Engineer: The target is the immunity protein Imm1 from Actinomycetes, or possibly one domain of it: MVTFDAYFDPEHREPVALSTSAQVDELLNQMVAEAESPEVEVGLVAQLERKDDDGWSVLQFGVRAAATMCGFVGYMAKGEPSTISDNGGTSPEPVAYDYQTHEREVPTNAEITWPTVRQAVHDYVASGGARPDGVRWREVTY

The starting antibody Fv is: VH: QITLKESGPTLVKPTQTLTLTCTVSGFSVKNRMINWIRQPPGKALEWLGVIRSADKKIYNAAFMSRLTITKDNSKNQVVLTMNNMDPVDTATYYCARFVQKDLGKKEFYWGQGTLVTVSS VL: DIQMTQSPSSLSASVGDRVTITCKASQDINDELAWYQQKPGKAPKLLIYDADTLQTGVPDRFSGSGYGTDFTFTISSLQPEDIATYFCQQYYSFSWTFGQGTKLEIK

A model of the two together, with the target as the first chain:
Amino acid sequence: MVTFDAYFDPEHREPVALSTSAQVDELLNQMVAEAESPEVEVGLVAQLERKDDDGWSVLQFGVRAAATMCGFVGYMAKGEPSTISDNGGTSPEPVAYDYQTHEREVPTNAEITWPTVRQAVHDYVASGGARPDGVRWREVTY
Amino acid sequence: QITLKESGPTLVKPTQTLTLTCTVSGFSVKNRMINWIRQPPGKALEWLGVIRSADKKIYNAAFMSRLTITKDNSKNQVVLTMNNMDPVDTATYYCARFVQKDLGKKEFYWGQGTLVTVSS
Amino acid sequence: DIQMTQSPSSLSASVGDRVTITCKASQDINDELAWYQQKPGKAPKLLIYDADTLQTGVPDRFSGSGYGTDFTFTISSLQPEDIATYFCQQYYSFSWTFGQGTKLEIK
Repeated sequence: MVTFDAYFDPEHREPVALSTSAQVDELLNQMVAEAESPEVEVGLVAQLERKDDDGWSVLQFGVRAAATMCGFVGYMAKGEPSTISDNGGTSPEPVAYDYQTHEREVPTNAEITWPTVRQAVHDYVASGGARPDGVRWREVTY
Repeated sequence: QITLKESGPTLVKPTQTLTLTCTVSGFSVKNRMINWIRQPPGKALEWLGVIRSADKKIYNAAFMSRLTITKDNSKNQVVLTMNNMDPVDTATYYCARFVQKDLGKKEFYWGQGTLVTVSS
Repeated sequence: DIQMTQSPSSLSASVGDRVTITCKASQDINDELAWYQQKPGKAPKLLIYDADTLQTGVPDRFSGSGYGTDFTFTISSLQPEDIATYFCQQYYSFSWTFGQGTKLEIK
């Protein structure tokens, strides 16, 4: 069973160990509850990561309470191009997210449905850190 | 092209209220963080505060009793108001934004700065 | 507030020398530290963020390292145009705080 470091709560910056689908559901439910708070006007970001002797991977993902619940996923791994979700749209207009009090911007064409984000996080953990198959990906160049 | 530009330069007398306007182009200030930072001559930079929205602001405790940051989304402007100015408040004032794009690198944007002089 | 203690406060070196400046944070800030160059009358110019990541367009003679509380900034071979004040900034938490700066001069 692979253990991941989870980062979300700005009040508790140390990572939380995560390895089970029940723990994934707990994190995702917390994200939704906070994103739906009346005081929150932007999306929220969490990160799961693993590192071992020969490699690492990171899944960054967000939730935003828009007209319907949406979010994004990003995947980075050693020796691979970074990729982000792609909804097929053309608008590069940025949408604001917060990651542990740090401002993030995500282009509108990267936002996907929350059920898709939710499944991608479960798949990432279940696979031990592989890029989820159920997402349309595009490369991000920096 | 993203730019931030502070109003001024400004001369104020001691006890007067300073008002500075940061005009932003290249992105909407709505729900985005804009910081105010100052630098007294020959001294370190001092962070004053940040605003995302009317209900989401953080002020440096040393200044919070006389500092107000507000935002006008329709003009794409962020306004710093500081009461009871003193000669020690003479400094260059900057508005600035720090943001991470996509999965990308962090971007730091600074205004050119504006000199505020407080003297009799 | 997280205090940033920078040393030395001033430094004089010859062209071609290796220059090292340090910052120490009063608490663990992970790698959330930036290094800036500032010339008189100008806004700060970002050189390095996340302790060791070089900003686009910055020459590779500039580098940074560190994690936690102790951070180092290095110019591998000093050039005449590097005359400036250099300072660090933590952005781990608000209030953001800055080092007092190191004034770098050429002999």

Where do they meet?

Analyst: At a largely acidic site. Numbering sequentially along each chain, CDR-H3 pairs its backbone with target Glu103 and Glu105, while VH arginines form salt bridges with those residues and target Asp98. VL reaches target Arg13 and His102. All structures and effects of swaps here are computed predictions, not measurements.

Engineer: What does the first step, VH aspartate 102 to glutamate, do?

Analyst: Predicted binding is unchanged, so the start remains the running best. This CDR-H3 residue keeps its backbone pairing with target Glu105 and trades a hydrogen bond to target Arg104 for contact with Ile84. The longer acid seems to offer little.

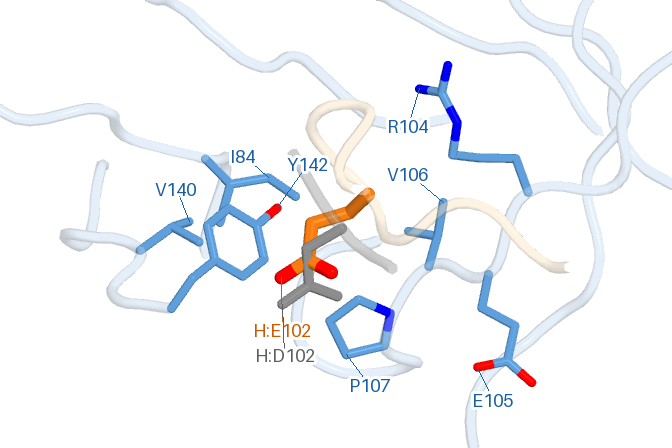
VH aspartate 102 (gray) to glutamate (orange), with target residues including Ile84, Arg104 and Glu105 in blue. Each close-up shows one of several predicted models, with close polar atoms joined by dashes; only those that persist from model to model count as bonds in the text.

Engineer: And VH arginine 97 to alanine?

Analyst: Computed binding goes down sharply. The arginine, at the base of CDR-H3, forms salt bridges with target Glu103 and Glu105, and alanine reaches neither. New salt bridges from CDR-H1 do not compensate, suggesting that positive charge matters at this particular spot.

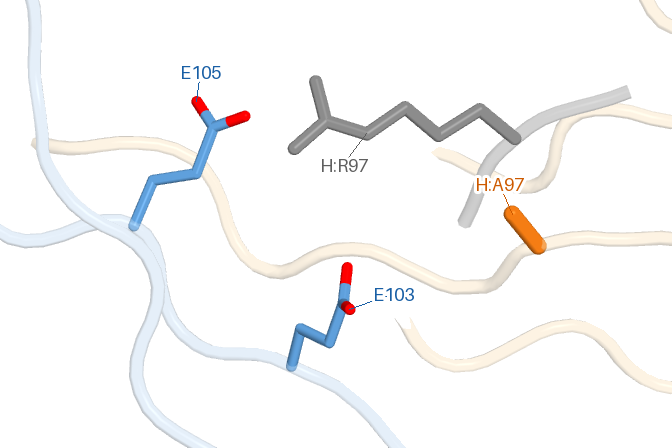
VH arginine 97 to alanine, beside target Glu103 and Glu105.

Engineer: What about VH arginine 32 to glutamate, in CDR-H1?

Analyst: Predicted affinity falls steeply. Arginine hydrogen-bonds to the backbone of target Pro94 and pairs with Glu105, whereas glutamate only grazes target Glu103. An acid placed among the target's acids is probably repelled.

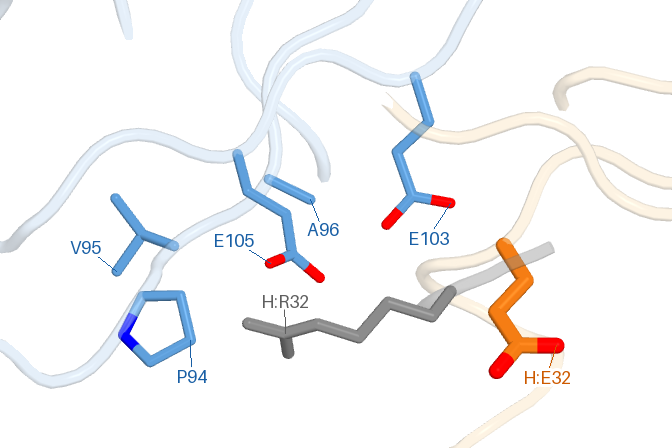
VH arginine 32 to glutamate, with target Pro94, Glu103 and Glu105.

Engineer: How does VH lysine 101 to threonine fare?

Analyst: Predicted binding is greatly improved, making this the running best. The lysine's salt bridge from CDR-H3 to target Glu105 disappears, and threonine's backbone hydrogen-bonds to target Arg104. The pose shifts, bringing VH Ser53 against target Val42 and VH Ala54 against target Glu41. Better overall seating may outweigh the lost charge pair.

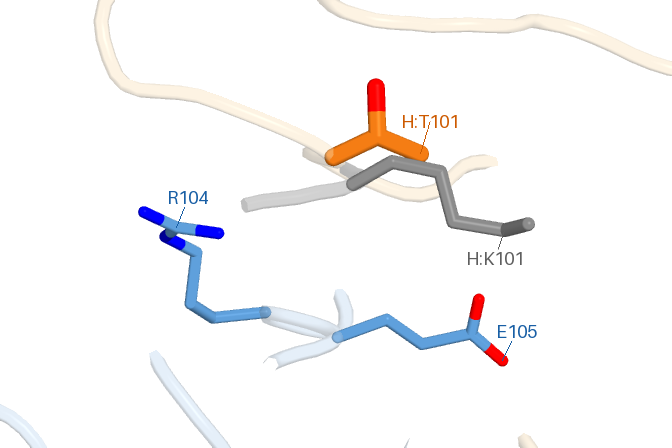
VH lysine 101 to threonine, near target Arg104 and Glu105.

Engineer: On that design, what about VH serine 53 to tyrosine?

Analyst: It is expected to be a weaker binder and is not kept. Serine, in CDR-H2, touches target Val42 and hydrogen-bonds to Asp98. Tyrosine reaches further, to target Glu34, Val40 and Leu44, but the pose moves. VH Arg32 loses its salt bridge to target Glu105, and VH Gln100 its hydrogen bond to target Gln60, which may cost more than the ring gains.

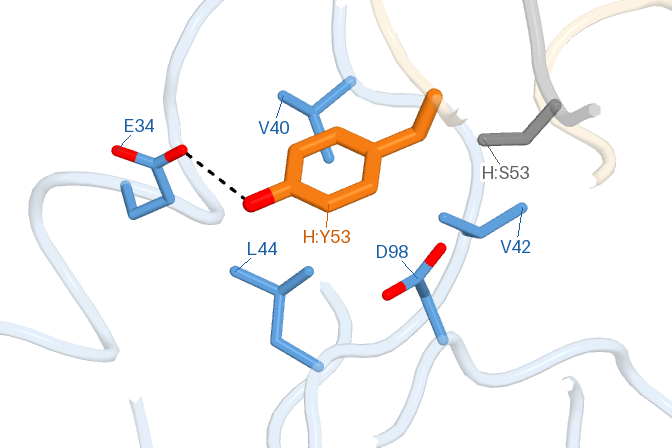
VH serine 53 to tyrosine, among target Glu34, Val40, Val42, Leu44 and Asp98.

Engineer: And VH serine 53 to tyrosine together with VL serine 95 to proline?

Analyst: Computed binding goes up, and both swaps join the running best. Tyrosine now rests against target Val42 and Asp98 without a shift in pose. Neither serine nor proline at VL 95 makes lasting target contact, so proline may help indirectly by stiffening CDR-L3. Its effect without the tyrosine is unknown.

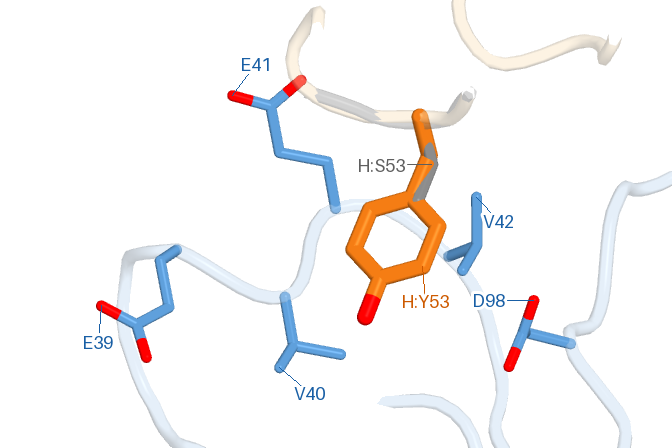
VH serine 53 to tyrosine, with target Glu39 through Val42 and Asp98.

Engineer: What follows from VL tyrosine 91 to histidine?

Analyst: Predicted affinity holds level, and tyrosine stays. Either residue hydrogen-bonds to target His102 through the CDR-L3 backbone, which may be why the choice of ring matters little.

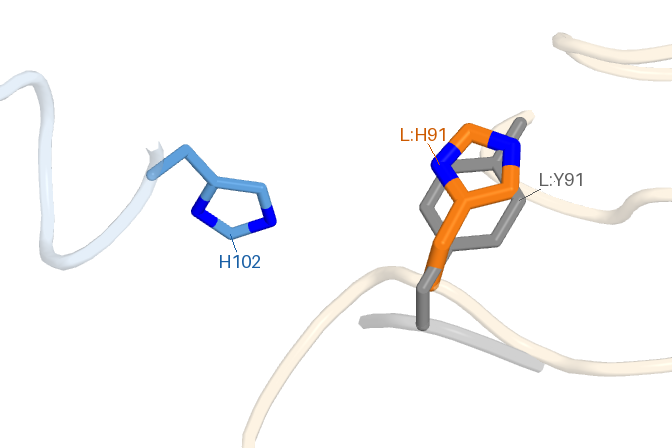
VL tyrosine 91 to histidine, beside target His102.

Engineer: How about VH leucine 103 to threonine?

Analyst: That variant is predicted to bind far more weakly. In the running best, this CDR-H3 leucine nestles against target Gln60, Gly74, Tyr75 and Met76. Threonine merely brushes target Thr141, the pose changes, and VH Arg32 loses its bonds to target Pro94 and Glu105. A shorter, polar side chain apparently cannot fill the patch that leucine covers.

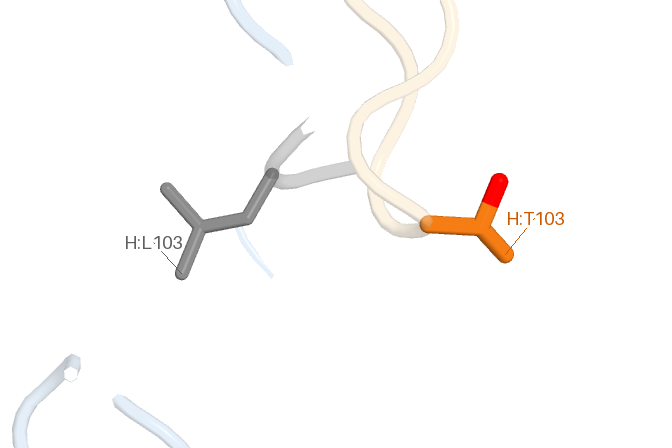
VH leucine 103 to threonine, with the old binder laid onto the new pose.

Engineer: What does VH phenylalanine 98 to isoleucine do?

Analyst: Predicted affinity rises, and the swap is carried forward. Both residues make only glancing contact from CDR-H3 with target Glu103. VL Tyr92 gains a backbone hydrogen bond to target His102, but the swapped residue's own contacts do not explain the result.

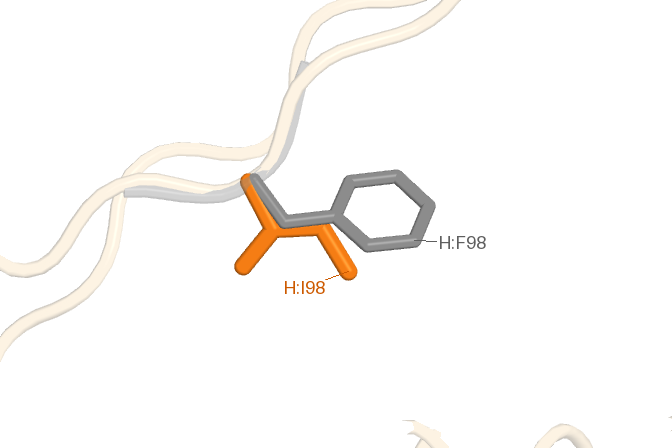
A close-up of VH phenylalanine 98 to isoleucine.

Engineer: And VH arginine 32 to threonine?

Analyst: Computed binding is about the same, so arginine stays. Threonine gives up the bonds to target Pro94 and Glu105, while VH Tyr53 gains a hydrogen bond to target Asp98, perhaps compensating. Glutamate's earlier penalty may therefore owe more to its charge than to losing arginine, although the surrounding design differs between those steps.

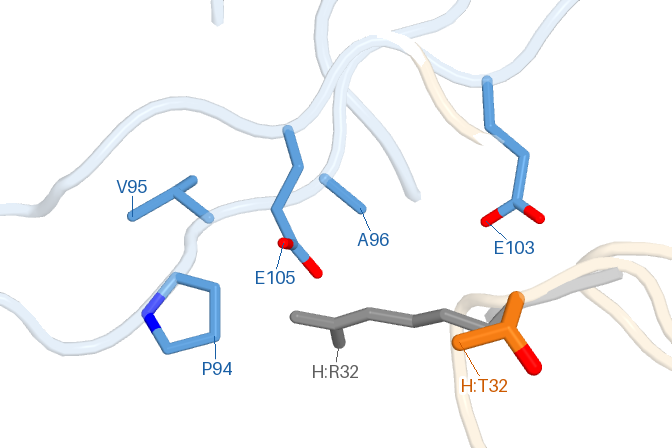
VH arginine 32 to threonine, with target Pro94, Ala96, Glu103 and Glu105.

Engineer: What about its neighbor, VH methionine 33 to tyrosine?

Analyst: Predicted binding is unchanged, and methionine remains. Tyrosine exchanges contact with target Thr101 for a hydrogen bond to Asp98. The backbone bond to target Glu103 survives and may matter more than either side chain.

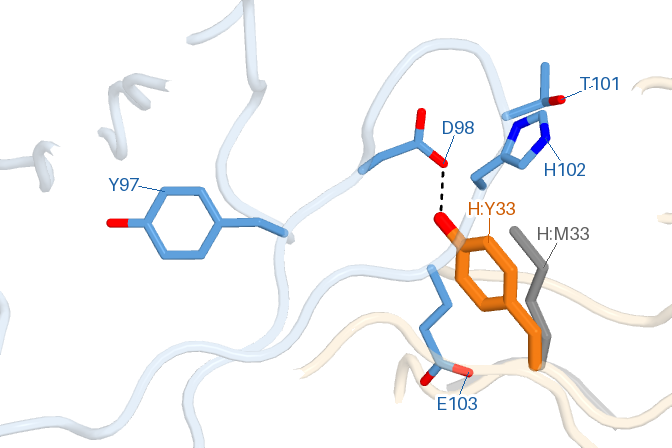
VH methionine 33 to tyrosine, near target Asp98, Thr101 and Glu103.

Engineer: How does VL glutamate 32 to aspartate compare?

Analyst: There is no clear change in predicted affinity, so the running best stands. Glutamate in CDR-L1 forms a salt bridge with target Arg13 and a hydrogen bond with His102. The shorter aspartate loses both, suggesting they add little net benefit.

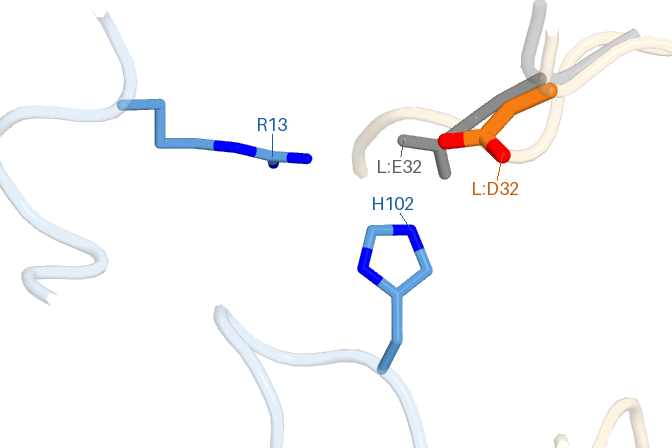
VL glutamate 32 to aspartate, with target Arg13 and His102.

Engineer: And VH glutamine 100 to tyrosine?

Analyst: Predicted binding is reduced, so glutamine stays. Backbone pairing with target Glu103 and Glu105 persists, but the hydrogen bond to target Gln60 goes, as does that between VH Asp102 and target Ser82. A slender amide seems to suit this CDR-H3 position better than a bulky ring.

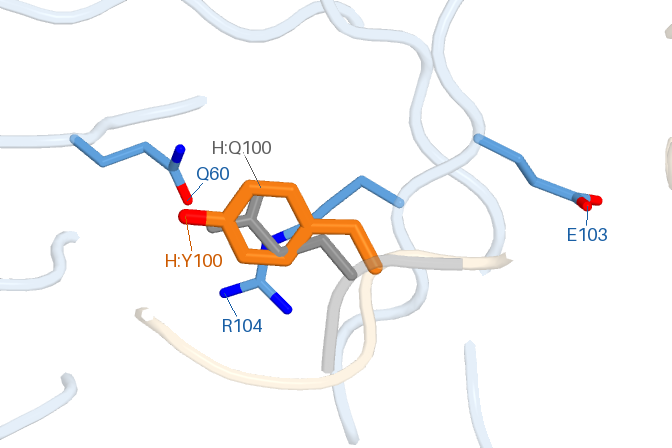
VH glutamine 100 to tyrosine, beside target Gln60, Glu103 and Arg104.

Engineer: What happens with VL serine 93 to lysine?

Analyst: Computed binding holds steady, and the swap is dropped. Serine and lysine alike only skim target Arg13, so this CDR-L3 position looks peripheral.

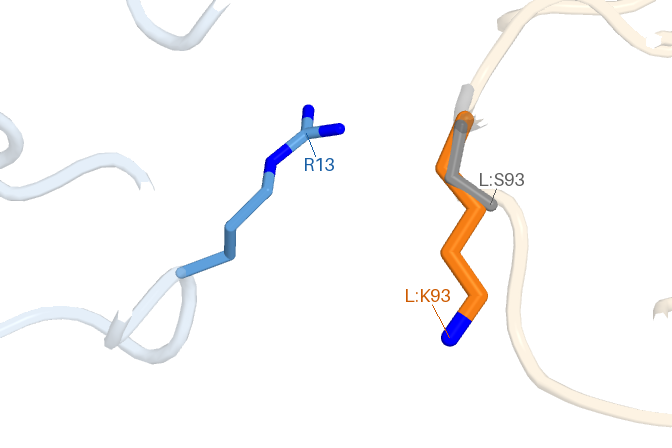
VL serine 93 to lysine, near target Arg13.

Engineer: And VL serine 93 to arginine?

Analyst: Predicted binding is again unchanged, and serine stays. Its faint touch on target Arg13 gives way to no consistent contact, so the added charge appears to find no partner.

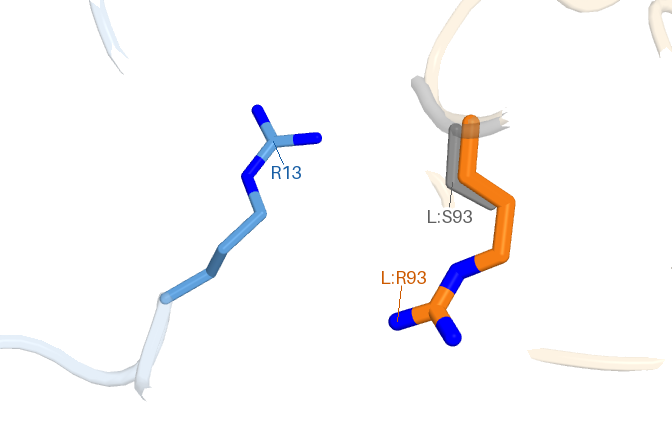
VL serine 93 to arginine, near target Arg13.

Engineer: Which design is best overall?

Analyst: The one combining VH lysine 101 to threonine, VH serine 53 to tyrosine, VL serine 95 to proline and VH phenylalanine 98 to isoleucine. It is predicted to bind far more tightly than the start, with a confidently modelled interface. Its sequence is: VH: QITLKESGPTLVKPTQTLTLTCTVSGFSVKNRMINWIRQPPGKALEWLGVIRYADKKIYNAAFMSRLTITKDNSKNQVVLTMNNMDPVDTATYYCARIVQTDLGKKEFYWGQGTLVTVSS VL: DIQMTQSPSSLSASVGDRVTITCKASQDINDELAWYQQKPGKAPKLLIYDADTLQTGVPDRFSGSGYGTDFTFTISSLQPEDIATYFCQQYYSFPWTFGQGTKLEIK

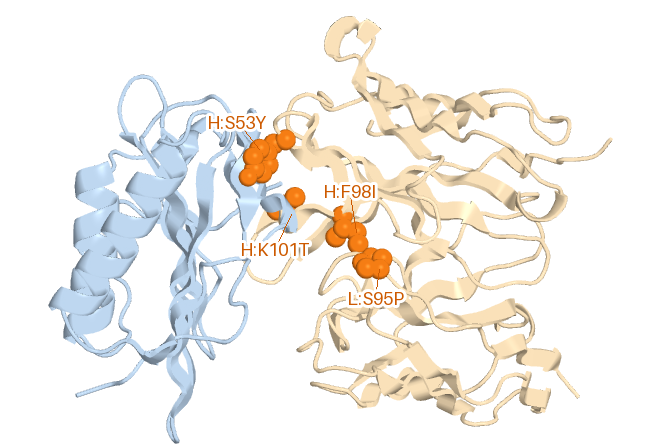
The whole final complex, with the target pale blue, the binder pale orange and side chains that differ from the start as orange spheres.

Engineer: So what does this target want from a binder?

Analyst: The predictions favor a CDR-H3 backbone paired with the target strand from Glu103 to Glu105. Around it, they favor arginine at VH 97 for those acids, glutamine at VH 100 for target Gln60, and a nonpolar leucine at VH 103 against target Gly74 to Met76. They prefer threonine to lysine at VH 101 and isoleucine to phenylalanine at VH 98, and support VH Tyr53 only alongside VL Pro95. VH 33 and VL 32, 91 and 93 tolerate the swaps tried. They argue against an acid at VH 32, truncating VH Arg97, a tyrosine ring at VH 100 and a small polar residue at VH 103.